# Reshaping a nanobody against a cyanobacterial HPt domain

The target is an HPt domain-containing protein from Cyanophyceae.

Target sequence: MLSEHDLQELESTLLPALERHHLRLLAHSLRCLQQAAQGDAAMPAQEGLMAWAHQQPNLAVDPSFIPVLVEQLAKAAVQLEAIGLELHKPPLALEISDLVLWGQQQADQRLGNTLKPPEH

Starting nanobody, numbered sequentially along the chain: QVQLVESGGGLVQPGGSLRLSCAASGISLPIALTGWYRQAPGKQRELVARSFLEVFTRYADSVKGRFTISRDNDKSTVYLQMNSLKPEDTAVYYCNIGDIGYPDTDGGDSWGQGTQVTVSS

Modelled complex:
């Protein structure tokens, strides 16, 4: 799960609130996917995510929530794979600092696009 | 050690509203999982609402459109806004706060004392 250092790194960004919330989601999802992978370099498939989620005591008390969470983790995995390709790193080897860097780059690109005068 | 204090319950007429609060200590934010549960006398505890980072929220069918879970990101506080209350909503309400993959799960499911909600004319 996220360490105290990870949380400090995420919360100390100067990103807008929406982008920072998205980074928190990716960061938490990354830690879940890394744990579900159990040291394997391959991204866990949905079956592996389901098995992992059922082993988490704080999820086992409400098994009807597990499919919702697993769907989110699978979507995050697709995003992390794309980030890994962009940064030339395996997705499960990404660090929180990589996500912060990527988020800053996305925000800079959007700022450059929003500097154009709006067309009436 | 996590400590939870639910508050905001009380007696209310049908159609009324209440806002429940849950204050947590011993947990650093952000917290990944938050939830509200309720237990009526002689019944099992049931899910009311559960949320992952306020992005993915599930409500029980019986409360959809009437209840809203939320939290204050700057405080360790979770809320349940309850509108259009019905007698069937009468129960003790509990919050639950946690993170996925926490190693300590022995009695650490973060249950508080609960707060009584009574909907009666």
């Amino acid at each position: 799960m996220l360490s105290e250092h990870d949380l400090q790194e995420l919360e100390s960004t100067l990103l807008p609130a929406l982008e920072r919330h998205h980074l928190r989601l990716l960061a938490h999802s990354l830690r879940c996917l890394q744990q579900a992978a159990q040291g394997d370099a391959a991204m866990p498939a949905q079956e592996g995510l389901m098995a992992w989620a059922h082993q988490q005591p704080n999820l086992a008390v409400d098994p009807s929530f597990i499919p919702v969470l697993v769907e989110q983790l699978a979507k995050a995995a697709v995003q992390l794979e794309a980030i890994g390709l962009e940064l030339h790193k395996p997705p499960l080897a990404l660090e929180i600092s990589d996500l912060v860097l990527w988020g800053q780059q996305q925000a800079d690109q959007r700022l450059g696009n929003t500097l154009k005068p709006p067309e009436h | 050690q996590v400590q939870l204090v639910e508050s905001g319950g009380g007696l209310v007429q049908p159609g009324g509203s209440l806002r429940l609060s849950c204050a947590a200590s011993g947990i650093s934010l952000p917290i990944a999982l938050t939830g509200w549960y309720r237990q009526a006398p002689g019944k099992q505890r049931e899910l009311v609402a559960r949320s992952f980072l306020e992005v993915f929220t599930r409500y029980a069918d019986s409360v959809k459109g009437r209840f809203t879970i939320s939290r204050d990101n700057d405080k360790s506080t979770v809320y349940l806004q309850m509108n259009s209350l019905k007698p069937e909503d009468t129960a003790v309400y509990y919050c639950n706060i946690g993170d996925i993959g926490y190693p300590d799960t022995d009695g650490g499911d973060s249950w508080g004392q609960g707060t009584q909600v009574t909907v009666s004319s």

Every structure and binding outcome here is a computed prediction, and none has been measured.

## Mutant 1: S51Y, D99E and I100F

In the binder's CDR2, Ser51 grazes the target's Phe65. In CDR3, Asp99 touches the target's Met1 and hydrogen-bonds through its backbone to Asn58, while Ile100 rests against the target's Cys32, Trp52 and Leu69.

Computationally, this mutant compares unfavorably with the starting design, which remains the incumbent, or best so far. It cannot be placed reliably on the target. All three swaps add bulk, so crowding is plausible, but none can be singled out.

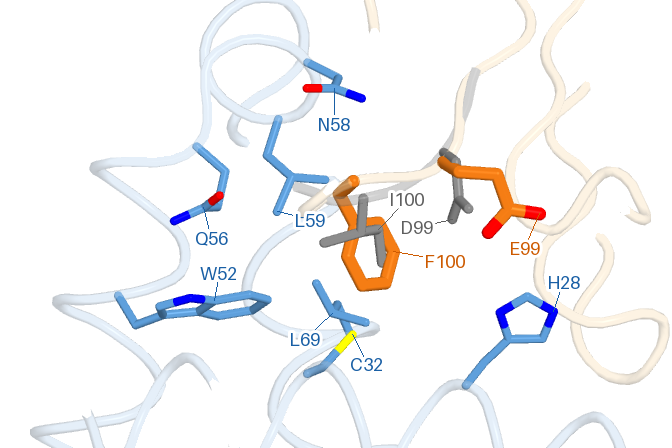
I100F and D99E near target residues including Cys32, Trp52 and Asn58, with old side chains gray, new ones orange and the target's residues blue. Throughout, dashed lines are the polar contacts of just the one model drawn; the description keeps to bonds found in a majority of the models.

## Mutant 2: P30V, F52L and T105G

The binder's Pro30, in CDR1, meets the target's Leu7 and Arg24. Phe52, in CDR2, lies against the target's Leu25, Phe65, Leu69 and Gln72, and Thr105, in CDR3, skims the target's Pro57.

Carrying these swaps, the modelled complex appears more stable, and it becomes the incumbent. The binder shifts: Val30 now meets the target's Arg24, Leu25 and His28, Leu52 keeps Phe65 and Leu69, and Gly105 has no steady partner. The binder's Ile31 picks up the target's Leu25 and His28, while Leu53 leaves them and His21 for Val68. The new seating may suit these helices better, though the credit belongs to the three swaps together.

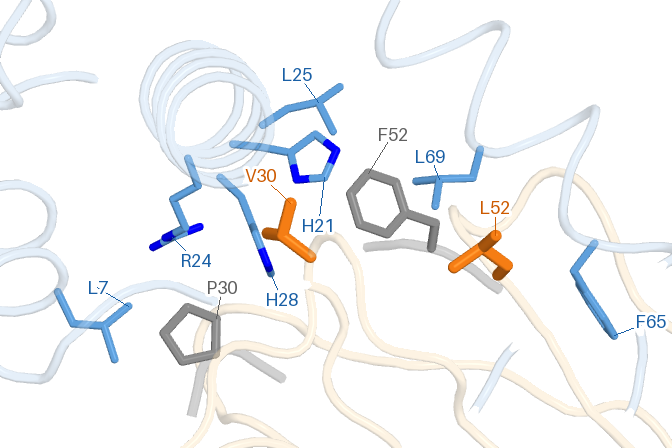
F52L and P30V with the target's Arg24, Leu25, His28, Phe65 and Leu69.

## Mutant 3: L52Q

The binder's Leu52 sits against the target's Phe65 and Leu69.

The predicted call for L52Q is far worse, and no dependable binding arrangement emerges. Glutamine's amide needs hydrogen-bond partners, which this oily patch probably cannot supply in exchange for the water it displaces.

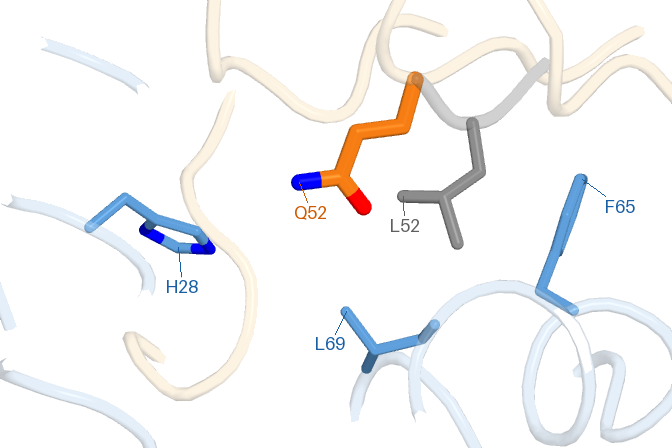
L52Q with the target's His28, Phe65 and Leu69.

## Mutant 4: D106N

Asp106, in the binder's CDR3, has no lasting contact with the target.

With D106N, predicted binding stays about where it was, and the incumbent is kept. Asn106 finds no partner either, suggesting that the charge here matters little.

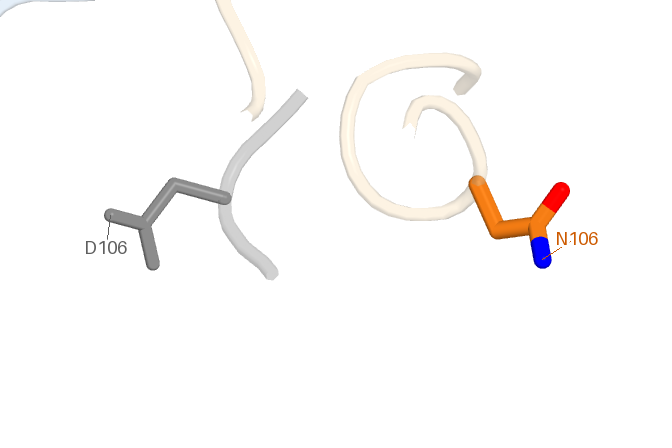
D106N, with the old binder laid onto the new pose and no target residue near enough to draw.

## Mutant 5: L52F, V55M and F56W

All three positions lie in CDR2. Leu52 touches the target's Phe65 and Leu69, Val55 brushes Val68, and Phe56 covers Ser64, Phe65 and Val68.

These swaps send predicted binding far down against the incumbent, leaving the binder's placement uncertain. Enlarging three neighbors may overfill the space along the target's helix. Phe52 was accommodated in the starting design, so it cannot simply be blamed.

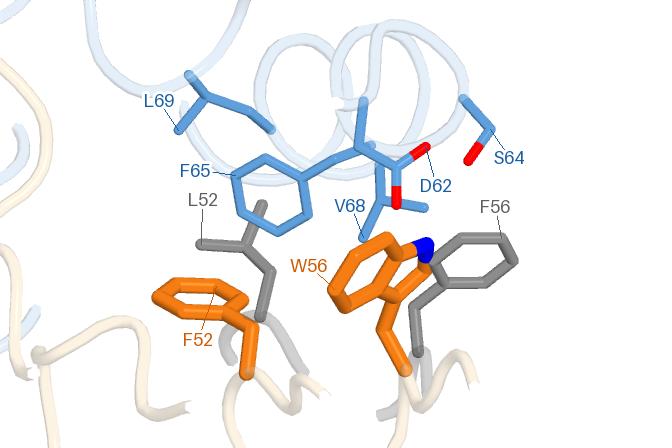
F56W and L52F with the target's Ser64, Phe65, Val68 and Leu69.

## Mutant 6: L52I

This swap moves the side-chain branch of the binder's Leu52, which contacts the target's Phe65 and Leu69.

Computationally, the L52I binder performs comparably to the incumbent, and leucine stays. Ile52 keeps both contacts and reaches the target's Val68. Set beside glutamine, this suggests that the patch cares more about hydrophobicity than exact shape.

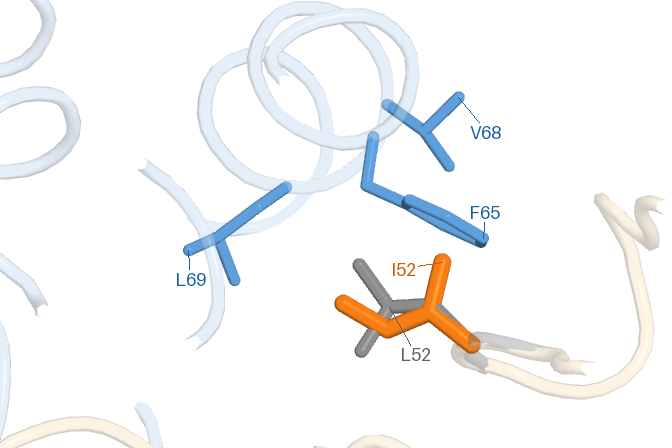
L52I with the target's Phe65, Val68 and Leu69.

## Mutant 7: S28D

Ser28, in the binder's CDR1, lightly touches the target's Leu2, Leu7 and His28.

Carrying S28D, the modelled complex appears about as stable as the incumbent, so the swap is not adopted. Asp28 presses against both leucines and hydrogen-bonds to the target's His28, and the binder's Ile100 gains Leu69. However, framework Asn73 loses its hydrogen bond to the target's His21. Gains and losses may cancel.

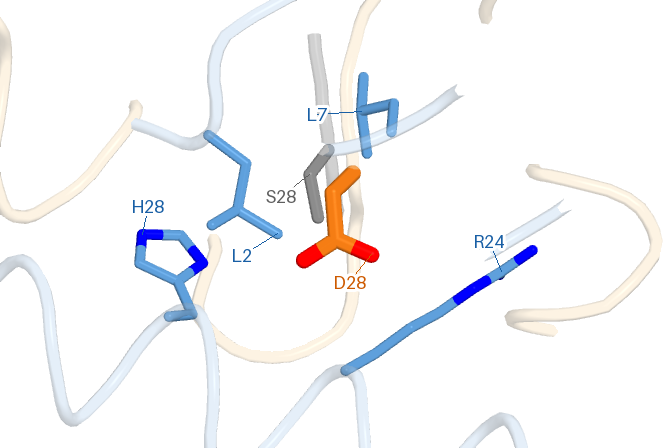
S28D with the target's Leu2, Leu7, Arg24 and His28.

## Mutant 8: G98L

Gly98, in CDR3, has no side chain and only just reaches the target's Asn58.

For G98L, the predicted call is far better, making this the new incumbent. Leu98 nestles against the target's Asn58 and Val61. The binder's Arg50 also settles against the target's Asp62, and Leu52 gains Val68. These gains apparently outweigh the lost contacts of the binder's Leu33 with Asn58, Leu53 with Val68 and Gly101 with Gln56. Leucine probably fills a gap with nonpolar surface, and replacing flexible glycine may also steady the loop.

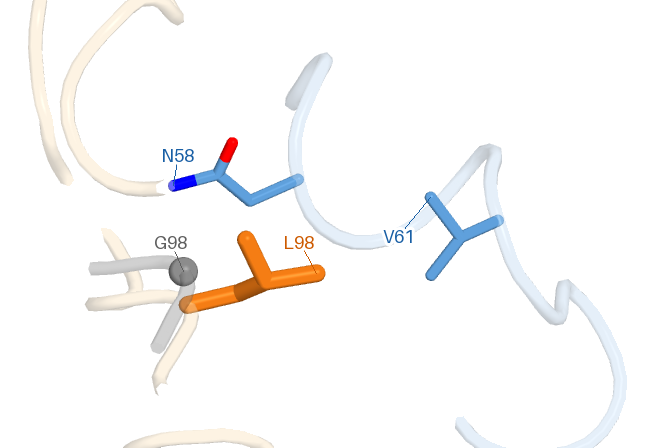
G98L with the target's Asn58 and Val61.

## Mutant 9: S28D with Leu98 in place

In the new incumbent, the binder's Ser28 grazes the target's Leu2 and His28.

When it comes to S28D this time, predicted binding gets worse, and serine stays. Asp28 touches the target's Leu7 and again bonds to His28, while Asn73 again loses the target's His21. The binder's Ile31 and Ile100 gain Leu69, but Ile31 gives up the target's Leu25 and its backbone hydrogen bond to His28. That extra cost may explain why a swap that is neutral in one background hurts in another.

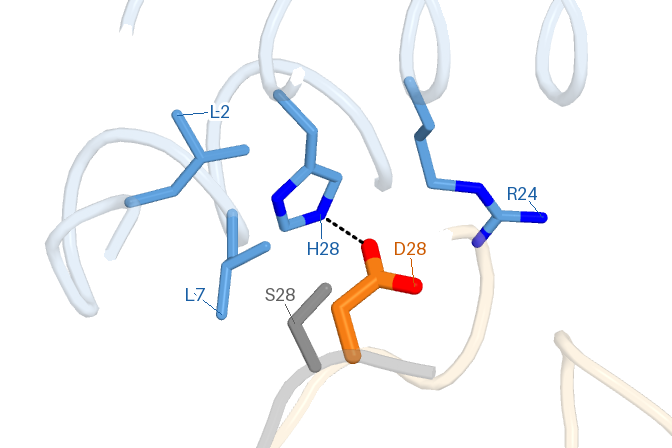
S28D with Leu2, Leu7, Arg24 and His28 of the target.

## Mutant 10: V30M, I31P and L98T

The binder's Val30 contacts the target's Arg24, Leu25 and His28. Ile31 shares the last two and bonds to His28 through its backbone, while Leu98 meets the target's Asn58 and Val61.

With these swaps, predicted binding is far below the incumbent's. The binder moves, leaving Met30 and Pro31 with only glancing contacts, and Thr98 keeps Asn58 but loses Val61. Proline restricts the backbone and lacks an amide hydrogen, and threonine is shorter and more polar than leucine. Any of the three swaps could contribute.

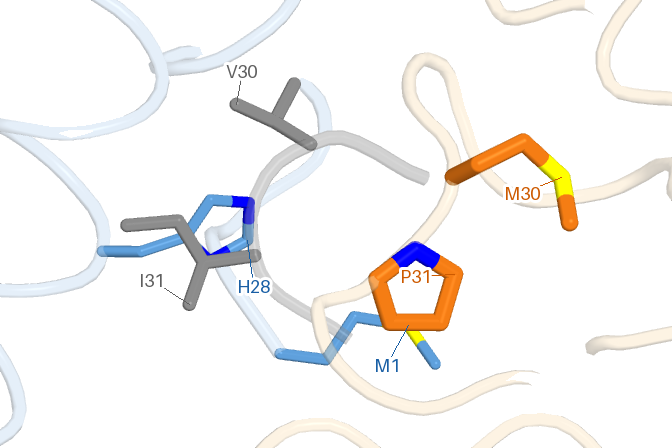
I31P and V30M with the target's Met1 and His28, the old binder laid onto the new pose.

## Mutant 11: S28D, T34V and G101I

The binder's Ser28 skims the target's Leu2 and His28, and Thr34, in CDR1, has no steady contact. In CDR3, the backbone of Gly101 hydrogen-bonds to the target's Gln35.

Computationally, this binder compares unfavorably with the incumbent. Asp28 forms a salt bridge with the target's Arg24 and a hydrogen bond with His28, Val34 stays out of contact, and Ile101 trades Gln35 for Cys32. The binder also loses backbone bonds from Ile31 to the target's His28 and from Ile100 to Met1, perhaps outweighing the salt bridge. S28D alone is already unfavorable here, so the other swaps' effects are unclear.

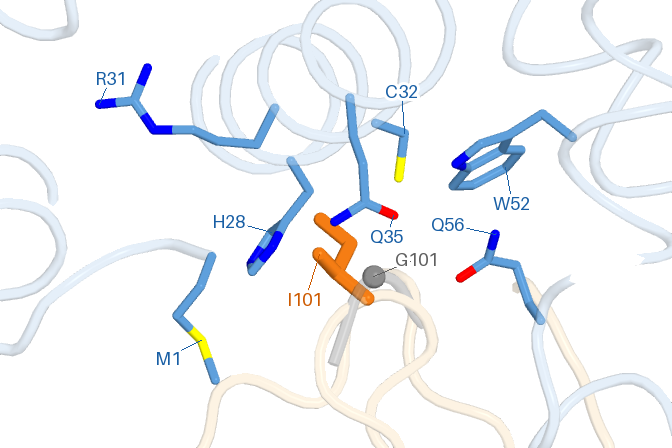
G101I with target residues including Met1, Cys32, Gln35 and Gln56.

## Mutant 12: Y102I

Tyr102, in CDR3, leans on the target's Met1.

Carrying Y102I, the predicted complex appears about as stable as the incumbent, which is retained. Ile102 also touches Met1, so the aromatic ring and hydroxyl seem dispensable.

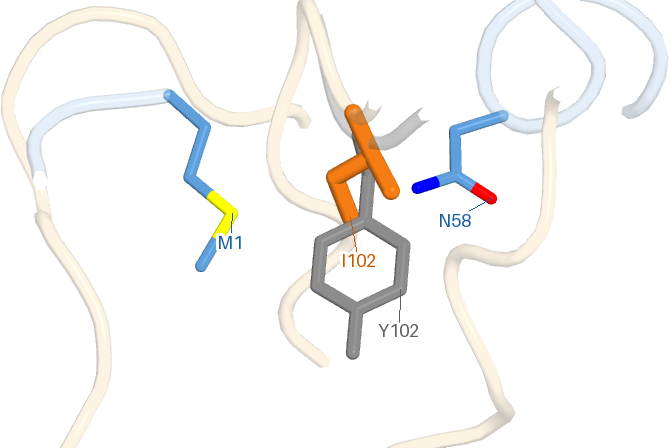
Y102I with the target's Met1 and Asn58.

## Mutant 13: I31M

The binder's Ile31 lies against the target's Leu25 and His28, with a backbone hydrogen bond to the latter.

The computed call on I31M is worse, so isoleucine stays. Met31 touches the same residues, but the hydrogen bond disappears. Branched isoleucine may hold the backbone in position better than flexible methionine does.

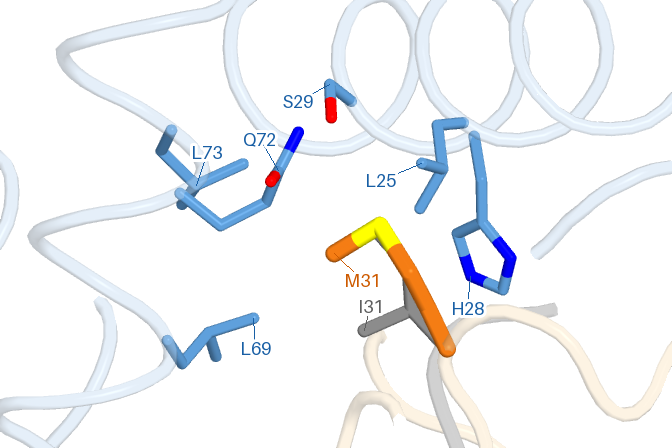
I31M with target residues including Leu25, His28 and Leu69.

## Mutant 14: L98Q

The binder's Leu98 rests on the target's Asn58 and Val61.

With L98Q, predicted binding gets far worse than the incumbent's. Gln98 keeps Asn58 but loses Val61. The target's His28 gains a hydrogen bond from the binder's Asp99, but loses its contact with Val30 and its bond to Ile31. Glycine, threonine and glutamine at binder position 98 all miss Val61, suggesting that this site rewards a hydrophobic side chain with enough reach.

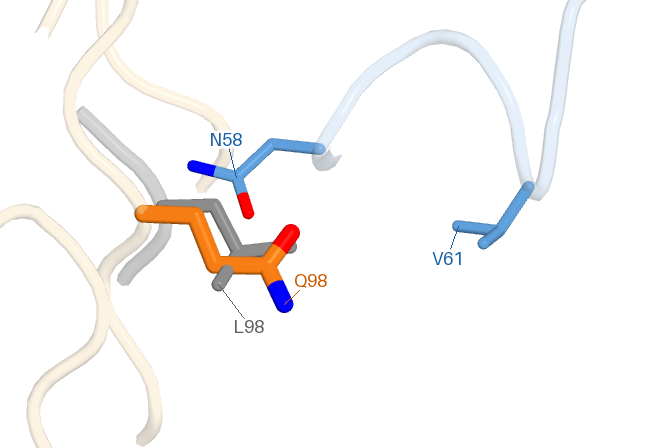
L98Q with the target's Asn58 and Val61.

## Mutant 15: R50S

Arg50, in CDR2, forms a salt bridge with the target's Asp62 and lies against Phe65.

R50S puts predicted binding far below the incumbent's, with no trustworthy placement on the target. Serine has neither arginine's charge nor its length, so it probably forfeits both interactions.

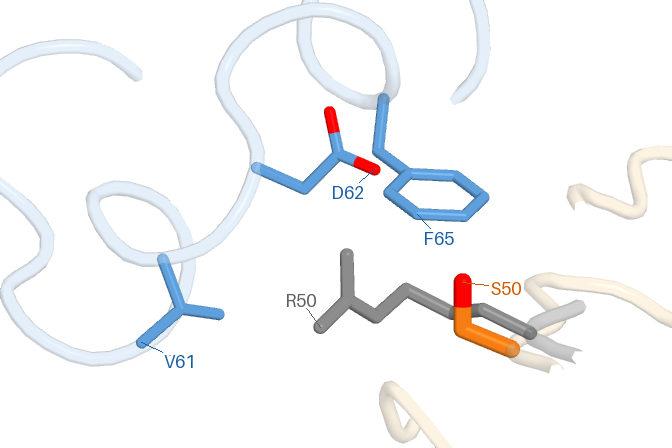
R50S with the target's Val61, Asp62 and Phe65.

## What this target favors

The best design is mutant 8, carrying P30V, F52L, G98L and T105G. It is predicted to bind far better than the starting nanobody, with moderate confidence in the interface.

Final sequence: QVQLVESGGGLVQPGGSLRLSCAASGISLVIALTGWYRQAPGKQRELVARSLLEVFTRYADSVKGRFTISRDNDKSTVYLQMNSLKPEDTAVYYCNILDIGYPDGDGGDSWGQGTQVTVSS

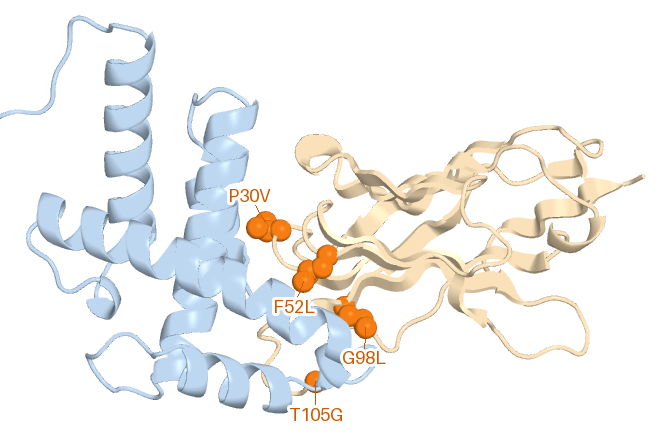
The final complex, with the target pale blue, the binder pale orange and side chains that differ from the start shown as orange spheres.

The predictions favor medium-sized hydrophobic side chains at three sites on the binder: leucine at 98 against the target's Asn58 and Val61, leucine or isoleucine at 52 against Phe65, Val68 and Leu69, and Val30 with Ile31 against Leu25 and His28. They also favor a long, positive side chain at 50, where arginine pairs with the target's Asp62.

Further modelled support, not tested individually, comes from the binder's Arg58 pairing with the target's Asp62, framework Asp74 pairing with Arg20 and Arg24, and backbone bonds from binder residues 99 to 101. Binder positions 102 and 106 tolerate the swaps tried.

The predictions argue against glutamine at binder positions 52 and 98, shortening Arg50, enlarging several CDR2 residues at once, and adding Asp28 alongside Leu98. They also favor preserving the backbone bond from the binder's Ile31 to the target's His28, since every mutant seen to lose it fares worse, even when it gains contacts elsewhere.